The target is a bacterial nucleotidyltransferase.

Target sequence: MADRTDLKAALKIVEKYAELLKETMDVKGVYLFGSFVRGGFDEDSDIDVAVISDEFNGDIVDDTLKLMRIRRKVDNRIEPHPFLAKDFNENNPFVRELMSNNIKVA

Starting antibody Fv, numbered sequentially along each chain: VH: QVQLKESGPGLVAPSQSLSITCTVSGFSLTDYDVHWVRQPPGKGLEWLGVIDNLGLKFYNSALMSRLSINRDNSKSQVFLKLNSLQTDDTAIYYCARGGALFANSAIYWGQGTLVTVSA VL: DIQMTQSPASLSASVGETVTITCRASENIFFNLAWYQHKQGKSPQLLVYNIFLLAEGVPSRFSGSGSGTQFSLKINSLQPEDFGSYYCQHVTSTRRTFGGGTKLEIK

Predicted complex (target, then binder):
Amino acid sequence: MADRTDLKAALKIVEKYAELLKETMDVKGVYLFGSFVRGGFDEDSDIDVAVISDEFNGDIVDDTLKLMRIRRKVDNRIEPHPFLAKDFNENNPFVRELMSNNIKVA
Amino acid sequence: QVQLKESGPGLVAPSQSLSITCTVSGFSLTDYDVHWVRQPPGKGLEWLGVIDNLGLKFYNSALMSRLSINRDNSKSQVFLKLNSLQTDDTAIYYCARGGALFANSAIYWGQGTLVTVSA
Amino acid sequence: DIQMTQSPASLSASVGETVTITCRASENIFFNLAWYQHKQGKSPQLLVYNIFLLAEGVPSRFSGSGSGTQFSLKINSLQPEDFGSYYCQHVTSTRRTFGGGTKLEIK
């Protein structure tokens, strides 16, 4: 379904997103995960991106809106997932799965 | 300019512990992952473990019972400790840093330090 | 644990030749494959990450390919500085496994 050229394009999108995030907040990590790292994506797939920062307040709605505001300048397929650094560890089953297959962009 | 330098004991007796310090410059340990890799004489590269920018640690499963990685961010140092040494722990030990935008791959490497485990 | 099987273990070639080194993973590793060059007495150097992306400063005569469990590093038009050892590596945030290496020697 997807080819390697599409992964390279997704990585460039996420790189630009990471650069813009770093201009506005203290970013501790940016990870591409989901279908793009598994190879089962197409041009309509979400680009799942985990963003780690201590500047998040821990309210998923507020934190996601902050990330959504910035993705509009890059690519609307970006699906951002905010995490506080203290929550980004193996004790969280979602994070544990994410950490098993991802590309750390920043 | 990014630099990493390993400092180790050179010669260590079996059953003792190995301690190696990686001193870094040109970057903050809170921004980048640091990896440890070794190469025994006449053999290939072996990944030992990583401490990521958040301080999370991941180890080679074959060594994890004897291995620990720690850091001191204010001193720009990463420490490798390997307990219960055997002669086959003789190797060149490297520390390495990931890239700015592709942090999982080691781009900057120290020169390596030879550790010999012998009576 | 993921095992990485690299072949050949050694290879002789002349300057100007094209060579291919292969690596097989014990299970699907998706895009999590890197290649390193390591010359004796020197530190390893990253060549390729995510199967086919060249690291900064790496000449375009190097290229990576493959998918799933089968991967290759191709070196076109060998130069004298290309002789040395090459390692594939399975690479994730939490786990890394090197292949056994390929020693590339001048014929």
């Amino acid at each position: 379904m997807a080819d390697r050229t599409d992964l390279k394009a997704a990585l460039k999108i996420v790189e630009k997103y990471a650069e813009l995030l770093k201009e506005t907040m203290d970013v501790k990590g940016v990870y591409l995960f989901g279908s793009f790292v598994r190879g089962g994506f197409d041009e309509d797939s979400d680009i799942d991106v985990a963003v780690i920062s201590d500047e998040f307040n821990g309210d998923i709605v507020d934190d996601t809106l902050k990330l959504m505001r910035i993705r509009r300048k890059v690519d609307n397929r970006i699906e951002p997932h905010p995490f506080l650094a203290k929550d980004f560890n193996e004790n969280n089953p979602f994070v544990r799965e994410l950490m098993s297959n991802n590309i750390k962009v920043a | 300019q990014v630099q990493l330098k390993e400092s180790g004991p050179g010669l260590v007796a079996p059953s003792q512990s190995l301690s190696i310090t990686c001193t870094v410059s040109g970057f903050s340990l809170t921004d980048y992952d640091v990896h440890w890799v070794r190469q025994p004489p006449g053999k290939g590269l072996e990944w030992l473990g990583v401490i990521d920018n958040l301080g999370l640690k991941f180890y080679n499963s074959a060594l994890m019972s004897r291995l620990s990685i720690n850091r001191d961010n204010s001193k720009s140092q990463v420490f490798l400790k390997l307990n219960s040494l055997q002669t086959d722990d003789t190797a060149i030990y490297y520390c390495a840093r990931g890239g700015a935008l592709f942090a999982n791959s080691a781009i900057y490497w120290g020169q390596g330090t030879l550790v010999t485990v012998s009576a | 644990d993921i095992q990485m099987t690299q072949s050949p273990a050694s290879l002789s070639a002349s300057v100007g030749e094209t060579v291919t080194i292969t690596c097989r993973a014990s299970e699907n590793i998706f895009f999590n494959l890197a290649w390193y060059q390591h010359k004796q007495g020197k530190s390893p150097q990253l060549l390729v990450y995510n199967i086919f992306l060249l690291a900064e400063g790496v000449p375009s005569r190097f290229s990576g390919s493959g998918s799933g469990t089968q991967f290759s590093l191709k070196i076109n038009s060998l130069q004298p500085e290309d002789f040395g050892s090459y390692y594939c590596q399975h690479v994730t945030s939490t786990r890394r496994t090197f292949g056994g290496g390929t020693k590339l020697e001048i014929k």

All structures and binding outcomes here are computed predictions, untested by experiment.

## Variant 1

With VH N53→D + VH L101→V + VH F102→A, predicted affinity falls far below that of the starting design. Originally, VH N53 hydrogen-bonds to target K104 and the K28 backbone, while VH L101 and F102 rest on target E15 and L11, respectively. The variant cannot be placed reliably, so the cost of the new charge cannot be separated from that of the smaller side chains.

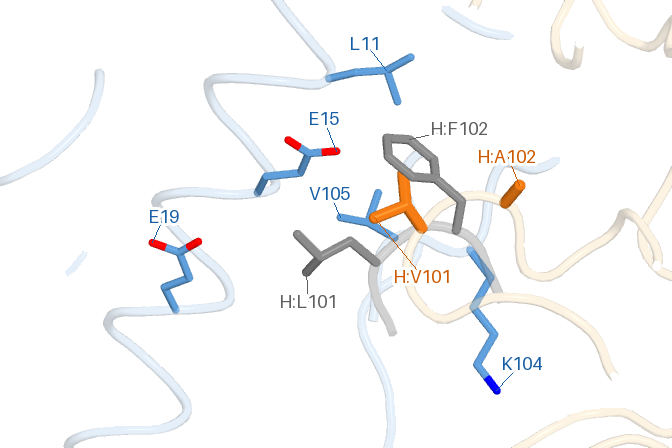
VH L101→V + VH F102→A near target L11 and E15, with old side chains gray, new ones orange and target residues blue. Only one of the repeated predictions is pictured each time, with dashes for its possible hydrogen bonds; only those that persist from model to model count as bonds in the text.

## Variant 2

VH D52→L + VH F102→W improves the modelled interface and becomes the running best. Where phenylalanine lay against target L11, tryptophan also reaches L32, I103 and V105, and its backbone hydrogen-bonds to that of V105. VH position 52 remains marginal, and VL N32 loses its hydrogen bond to target N101. The larger ring probably fills this hydrophobic patch better, although neither mutation is tested alone.

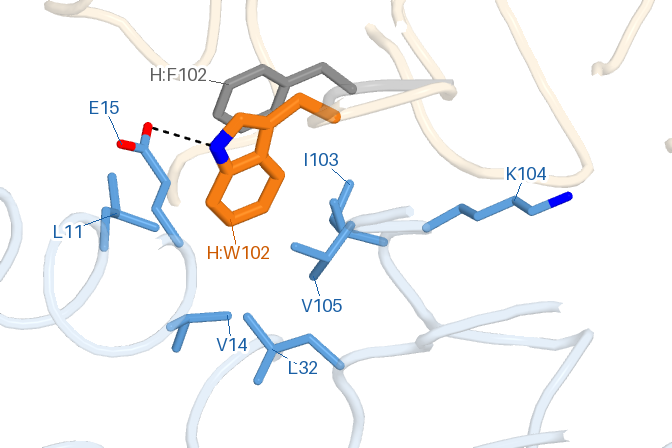
VH F102→W among target L11, L32, I103 and V105.

## Variant 3

VH L101→I + VL T92→V leaves predicted affinity about level, and the running best stands. Isoleucine keeps leucine's contact with target E15 but not E19, while valine grazes target S100 instead of N102. Hydrogen bonds gained elsewhere may offset the lost packing.

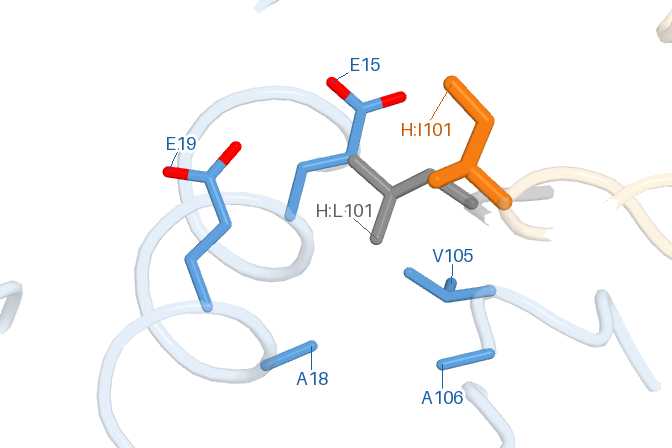
VH L101→I beside target E15, A18 and E19.

## Variant 4

The variant VH N53→Q + VL F31→K + VL F52→D is expected to be a much weaker binder. In the running best, VL F31 covers target L7, L11, F36, V37 and I103, and VL F52 lies along target R4, L7 and K8. No dependable arrangement emerges for the variant. Charged groups plausibly substitute poorly for these rings, and the longer glutamine may disturb the hydrogen bonds of VH N53.

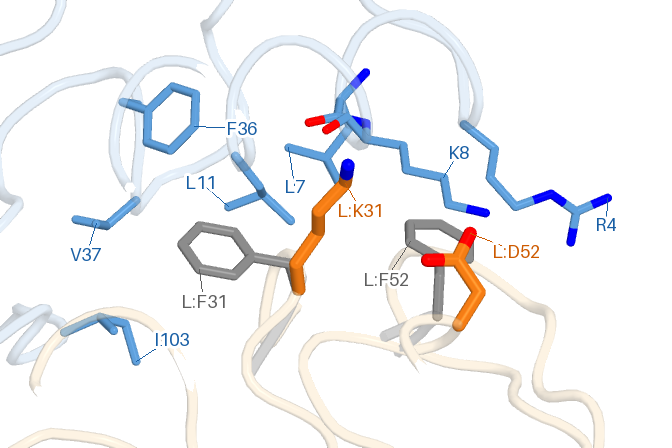
VL F31→K + VL F52→D, overlaid on the earlier pose, with target R4, L7, K8 and F36.

## Variant 5

VH N53→S + VH W102→G + VL I29→V brings a large predicted loss. Glycine gives up the tryptophan's hydrophobic contacts, and serine appears too short to keep the hydrogen bonds to target K28 and K104. VL position 29 has no lasting contact in either form, so the VH mutations are the likelier causes.

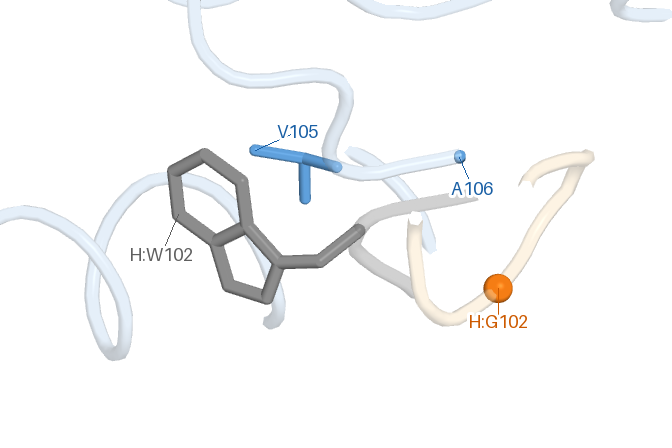
VH W102→G near target V105 and A106, with the old binder overlaid on the new pose.

## Variant 6

After VL V91→T + VL T92→V, the modelled interface is essentially unchanged, and neither mutation is kept. VL position 91 does not engage the target before or after, and position 92 merely exchanges a faint contact with target N102 for others with S100 and N101. Valine and threonine have similar shapes, which may explain the tolerance.

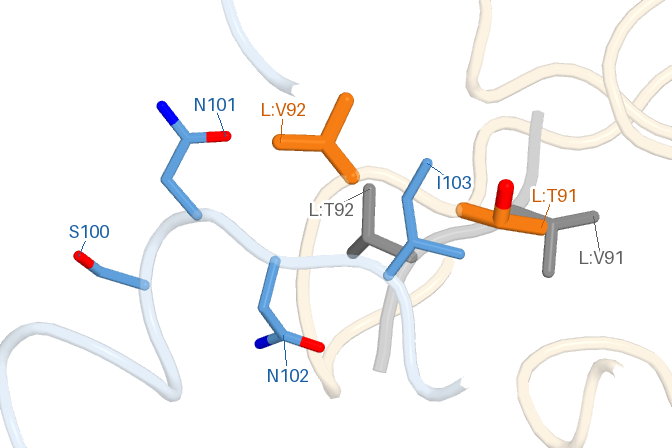
VL V91→T + VL T92→V near target S100, N101 and N102.

## Variant 7

With VH G98→P + VH A100→S + VL T92→V, predicted affinity rises, and all three mutations enter the running best. VH P98, like the glycine, makes no persistent target contact, and VH S100 retains the backbone hydrogen bond to target K22. New bonds form between main chains: VL V92 with target N102, VH A103 with target V105, and VH N104 with target K104.

Proline restricts backbone motion and may hold CDR-H3 in a shape that pairs with the target strand. Its role is not isolated, but VL T92→V brings no predicted gain in variants 3 and 6, suggesting that the VH mutations matter.

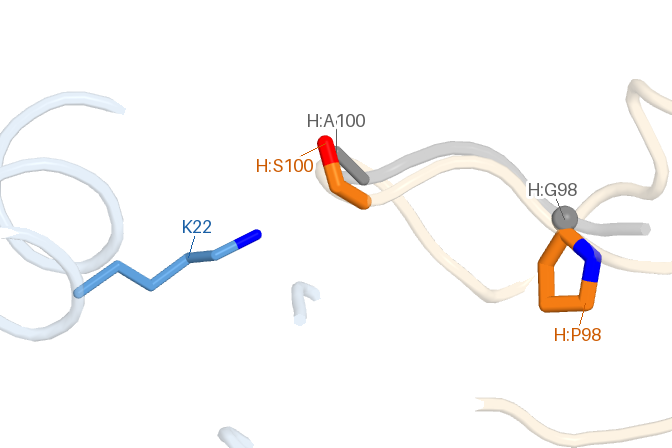
VH G98→P + VH A100→S, shown with target K22.

## Variant 8

VH L54→F + VH L101→T + VL N32→T makes the modelled interface deteriorate sharply. VH position 54 keeps target F88 but loses K28, VH position 101 keeps target E15 but loses E19, and VL position 32 leaves target I103. The binder also shifts, and the salt bridge from VH D31 to target K28 breaks. The bulkier phenylalanine might force this movement, though either threonine could contribute.

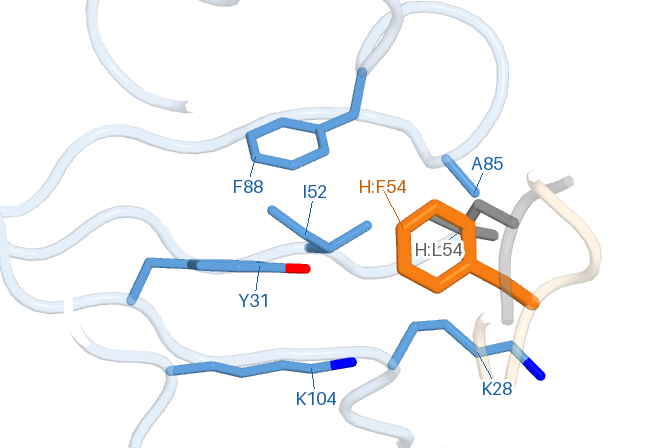
VH L54→F near target K28, Y31 and F88.

## Variant 9

Predicted affinity is much lower with VH L56→H + VH W102→Y. Tyrosine keeps target L11 and hydrogen-bonds to E15, but lacks tryptophan's contacts with V14, I103 and V105. The neighbouring VH A103 also loses its backbone bond to target V105. Histidine trades leucine's packing against target F88 and E90 for a hydrogen bond to the F88 backbone. The new polar bonds apparently fail to repay the lost packing.

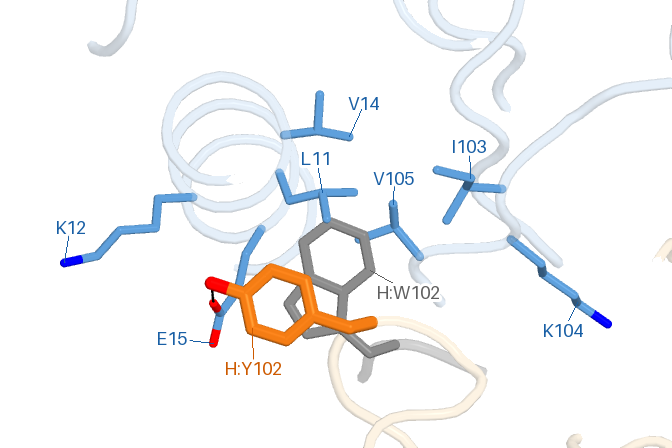
VH W102→Y among target L11, V14, E15 and V105.

## Variant 10

VH D33→N + VH L52→V + VH L101→Q gives a steep predicted loss. In the running best, VH D33 forms a salt bridge with target K104, VH L52 skims the surface, and VH L101 lies across target E15 and E19. Neutral asparagine cannot preserve the charge pair, a plausible cause, but the variant's placement is too uncertain to reveal new contacts.

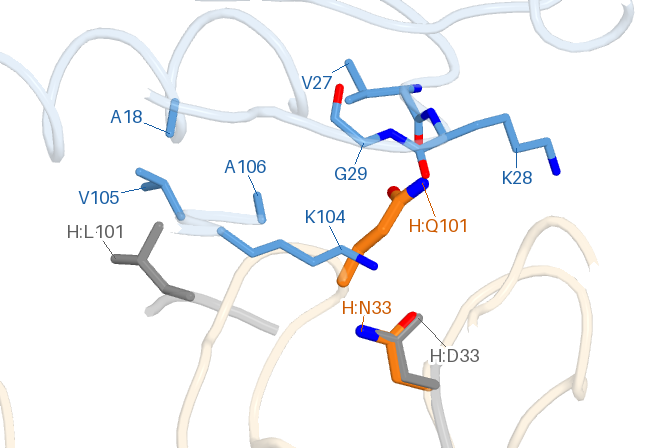
VH D33→N + VH L101→Q, overlaid on the earlier pose, with target A18, K28 and K104.

## Variant 11

For VH D33→A + VL F31→I + VL F52→D, predicted affinity falls sharply. These mutations remove the charge that pairs with target K104 and both rings that meet target L7. No trustworthy complex results. Aspartate might seem suited to target R4 and K8, but their long side chains also offer nonpolar surface, which phenylalanine probably exploits.

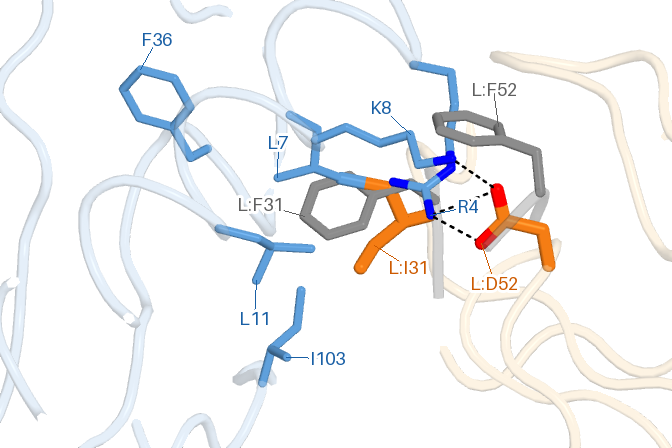
VL F31→I + VL F52→D near target R4, L7, K8 and L11.

## Variant 12

VH L101→I + VL I51→L + VL R95→E is expected to be a stronger binder and becomes the running best. Isoleucine extends leucine's contacts with target E15 and E19 to A18 and K22 along the same helix. VH W102 regains target L32, and VL N32 bonds to the target V37 backbone, although VH S100 and W102 lose backbone hydrogen bonds.

Neither mutated VL position steadily touches the target. Since VH L101→I gives no predicted gain in variant 3, its fit may depend on the loop mutations acquired since, or the VL mutations may help indirectly.

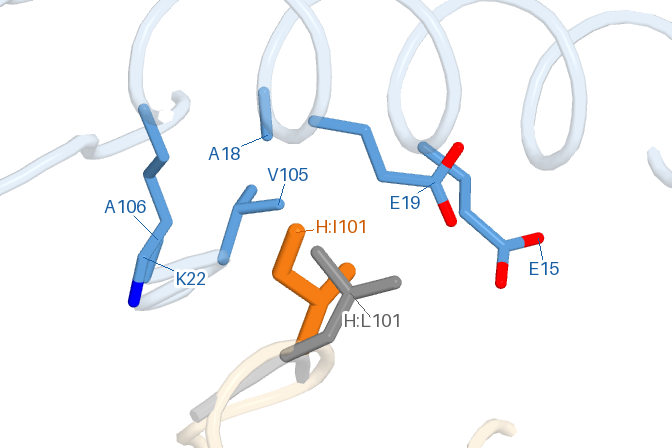
VH L101→I alongside target E15, A18, E19 and K22.

## Variant 13

The modelled interface deteriorates badly with VH L52→E + VH A103→V. Beforehand, VH A103 sits against target K104 and A106, with its backbone bonded to K104 and V105. Branched valine may crowd this pairing, while glutamate would bring charge near target Y31, F88 and M99. Both explanations are tentative, as the variant has no well-defined binding position.

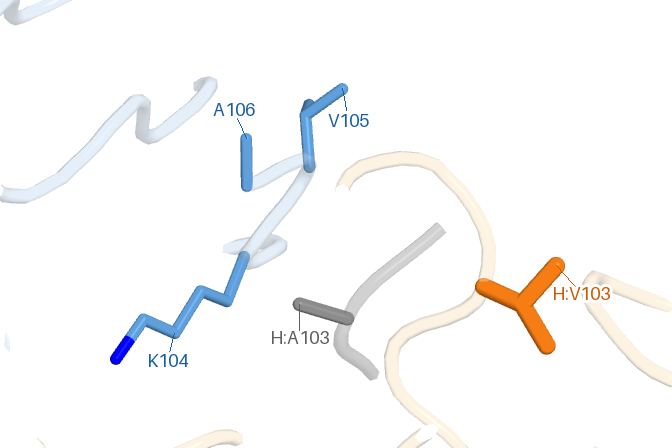
VH A103→V, overlaid on the earlier pose, beside target K104, V105 and A106.

## Variant 14

VH D33→Q + VH N53→L + VH L56→I leaves predicted affinity far lower. Glutamine lacks the charge that pairs with target K104, and leucine's side chain cannot reproduce the hydrogen bonds to target K28 and K104. Isoleucine also reshapes the side chain facing target F88, N89 and E90. The polar losses seem the likeliest cause, though the new complex cannot be modelled with confidence.

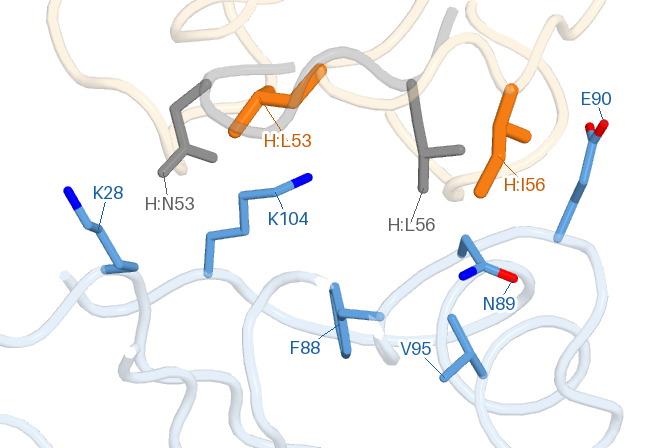
VH N53→L + VH L56→I near target K28, F88, N89 and K104.

## Variant 15

With VL N32→R + VL V91→I, predicted affinity holds about steady, so the running best is retained. Arginine preserves asparagine's contacts, adding packing against target V37 and a hydrogen bond to N101, while isoleucine reaches target I103. However, VH W102 loses target I103 and VL F30 loses target R38, so the changes may cancel.

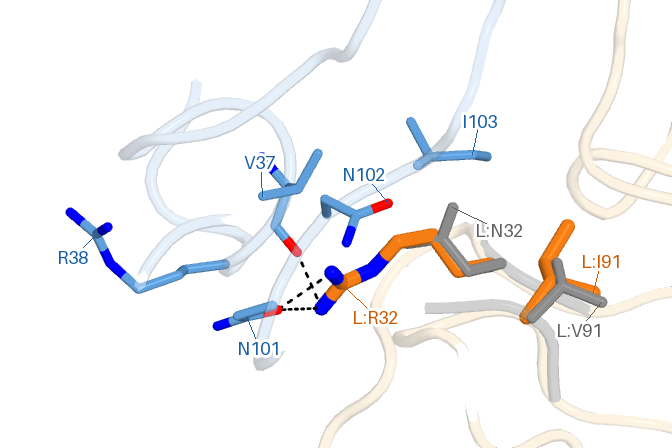
VL N32→R + VL V91→I near target V37, N101 and I103.

## Variant 16

VH L56→Y + VL F52→E is expected to be a far weaker binder. Tyrosine may be too large for leucine's place against target F88, N89 and E90, and glutamate removes the ring lying on target R4, L7 and K8. With no reliable structure for the variant, neither mutation can be singled out.

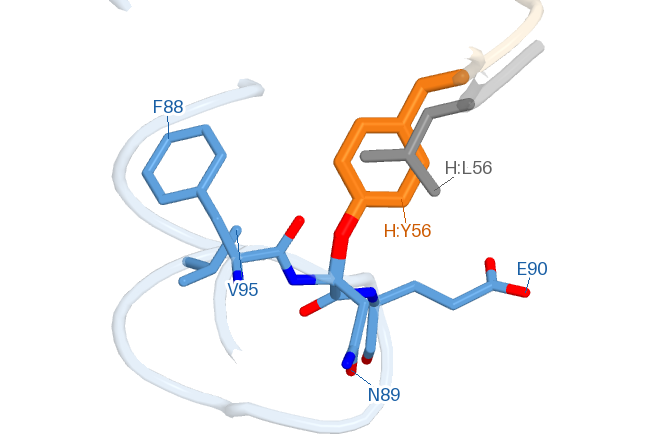
VH L56→Y beside target F88, N89 and E90.

## The final design

Variant 12 is the best overall, with a confidently modelled interface and much higher predicted affinity than the start. It carries VH D52→L + VH G98→P + VH A100→S + VH L101→I + VH F102→W + VL I51→L + VL T92→V + VL R95→E.

Final sequence: VH: QVQLKESGPGLVAPSQSLSITCTVSGFSLTDYDVHWVRQPPGKGLEWLGVILNLGLKFYNSALMSRLSINRDNSKSQVFLKLNSLQTDDTAIYYCARPGSIWANSAIYWGQGTLVTVSA VL: DIQMTQSPASLSASVGETVTITCRASENIFFNLAWYQHKQGKSPQLLVYNLFLLAEGVPSRFSGSGSGTQFSLKINSLQPEDFGSYYCQHVVSTERTFGGGTKLEIK

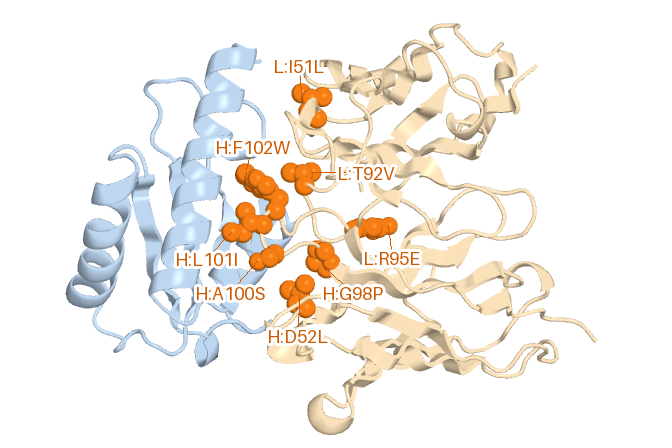
The whole final complex, with the target pale blue, the binder pale orange and side chains that differ from the start as orange spheres.

The predictions favor a CDR-H3 that combines hydrophobic packing with backbone pairing. Tryptophan at VH 102 fills the patch formed by target L11, V14, L32, I103 and V105, and an aliphatic residue at VH 101 follows the adjacent helix. A small residue at VH 103 pairs with the target strand at K104 and V105, perhaps aided by proline at VH 98.

Around this core, they favor an acid at VH 33 and asparagine at VH 53 for target K104, leucines at VH 54 and 56 against target F88, and aromatic rings at VL 30, 31 and 52 around target L7. VL 91 and 92 tolerate conservative changes.

Because the mutations come in groups, individual preferences remain inferences. Taken together, the predictions favor designs that avoid shrinking VH 102, neutralizing VH 33, enlarging VH 54, 56 or 103, or replacing the rings at VL 31 and 52 with charged side chains.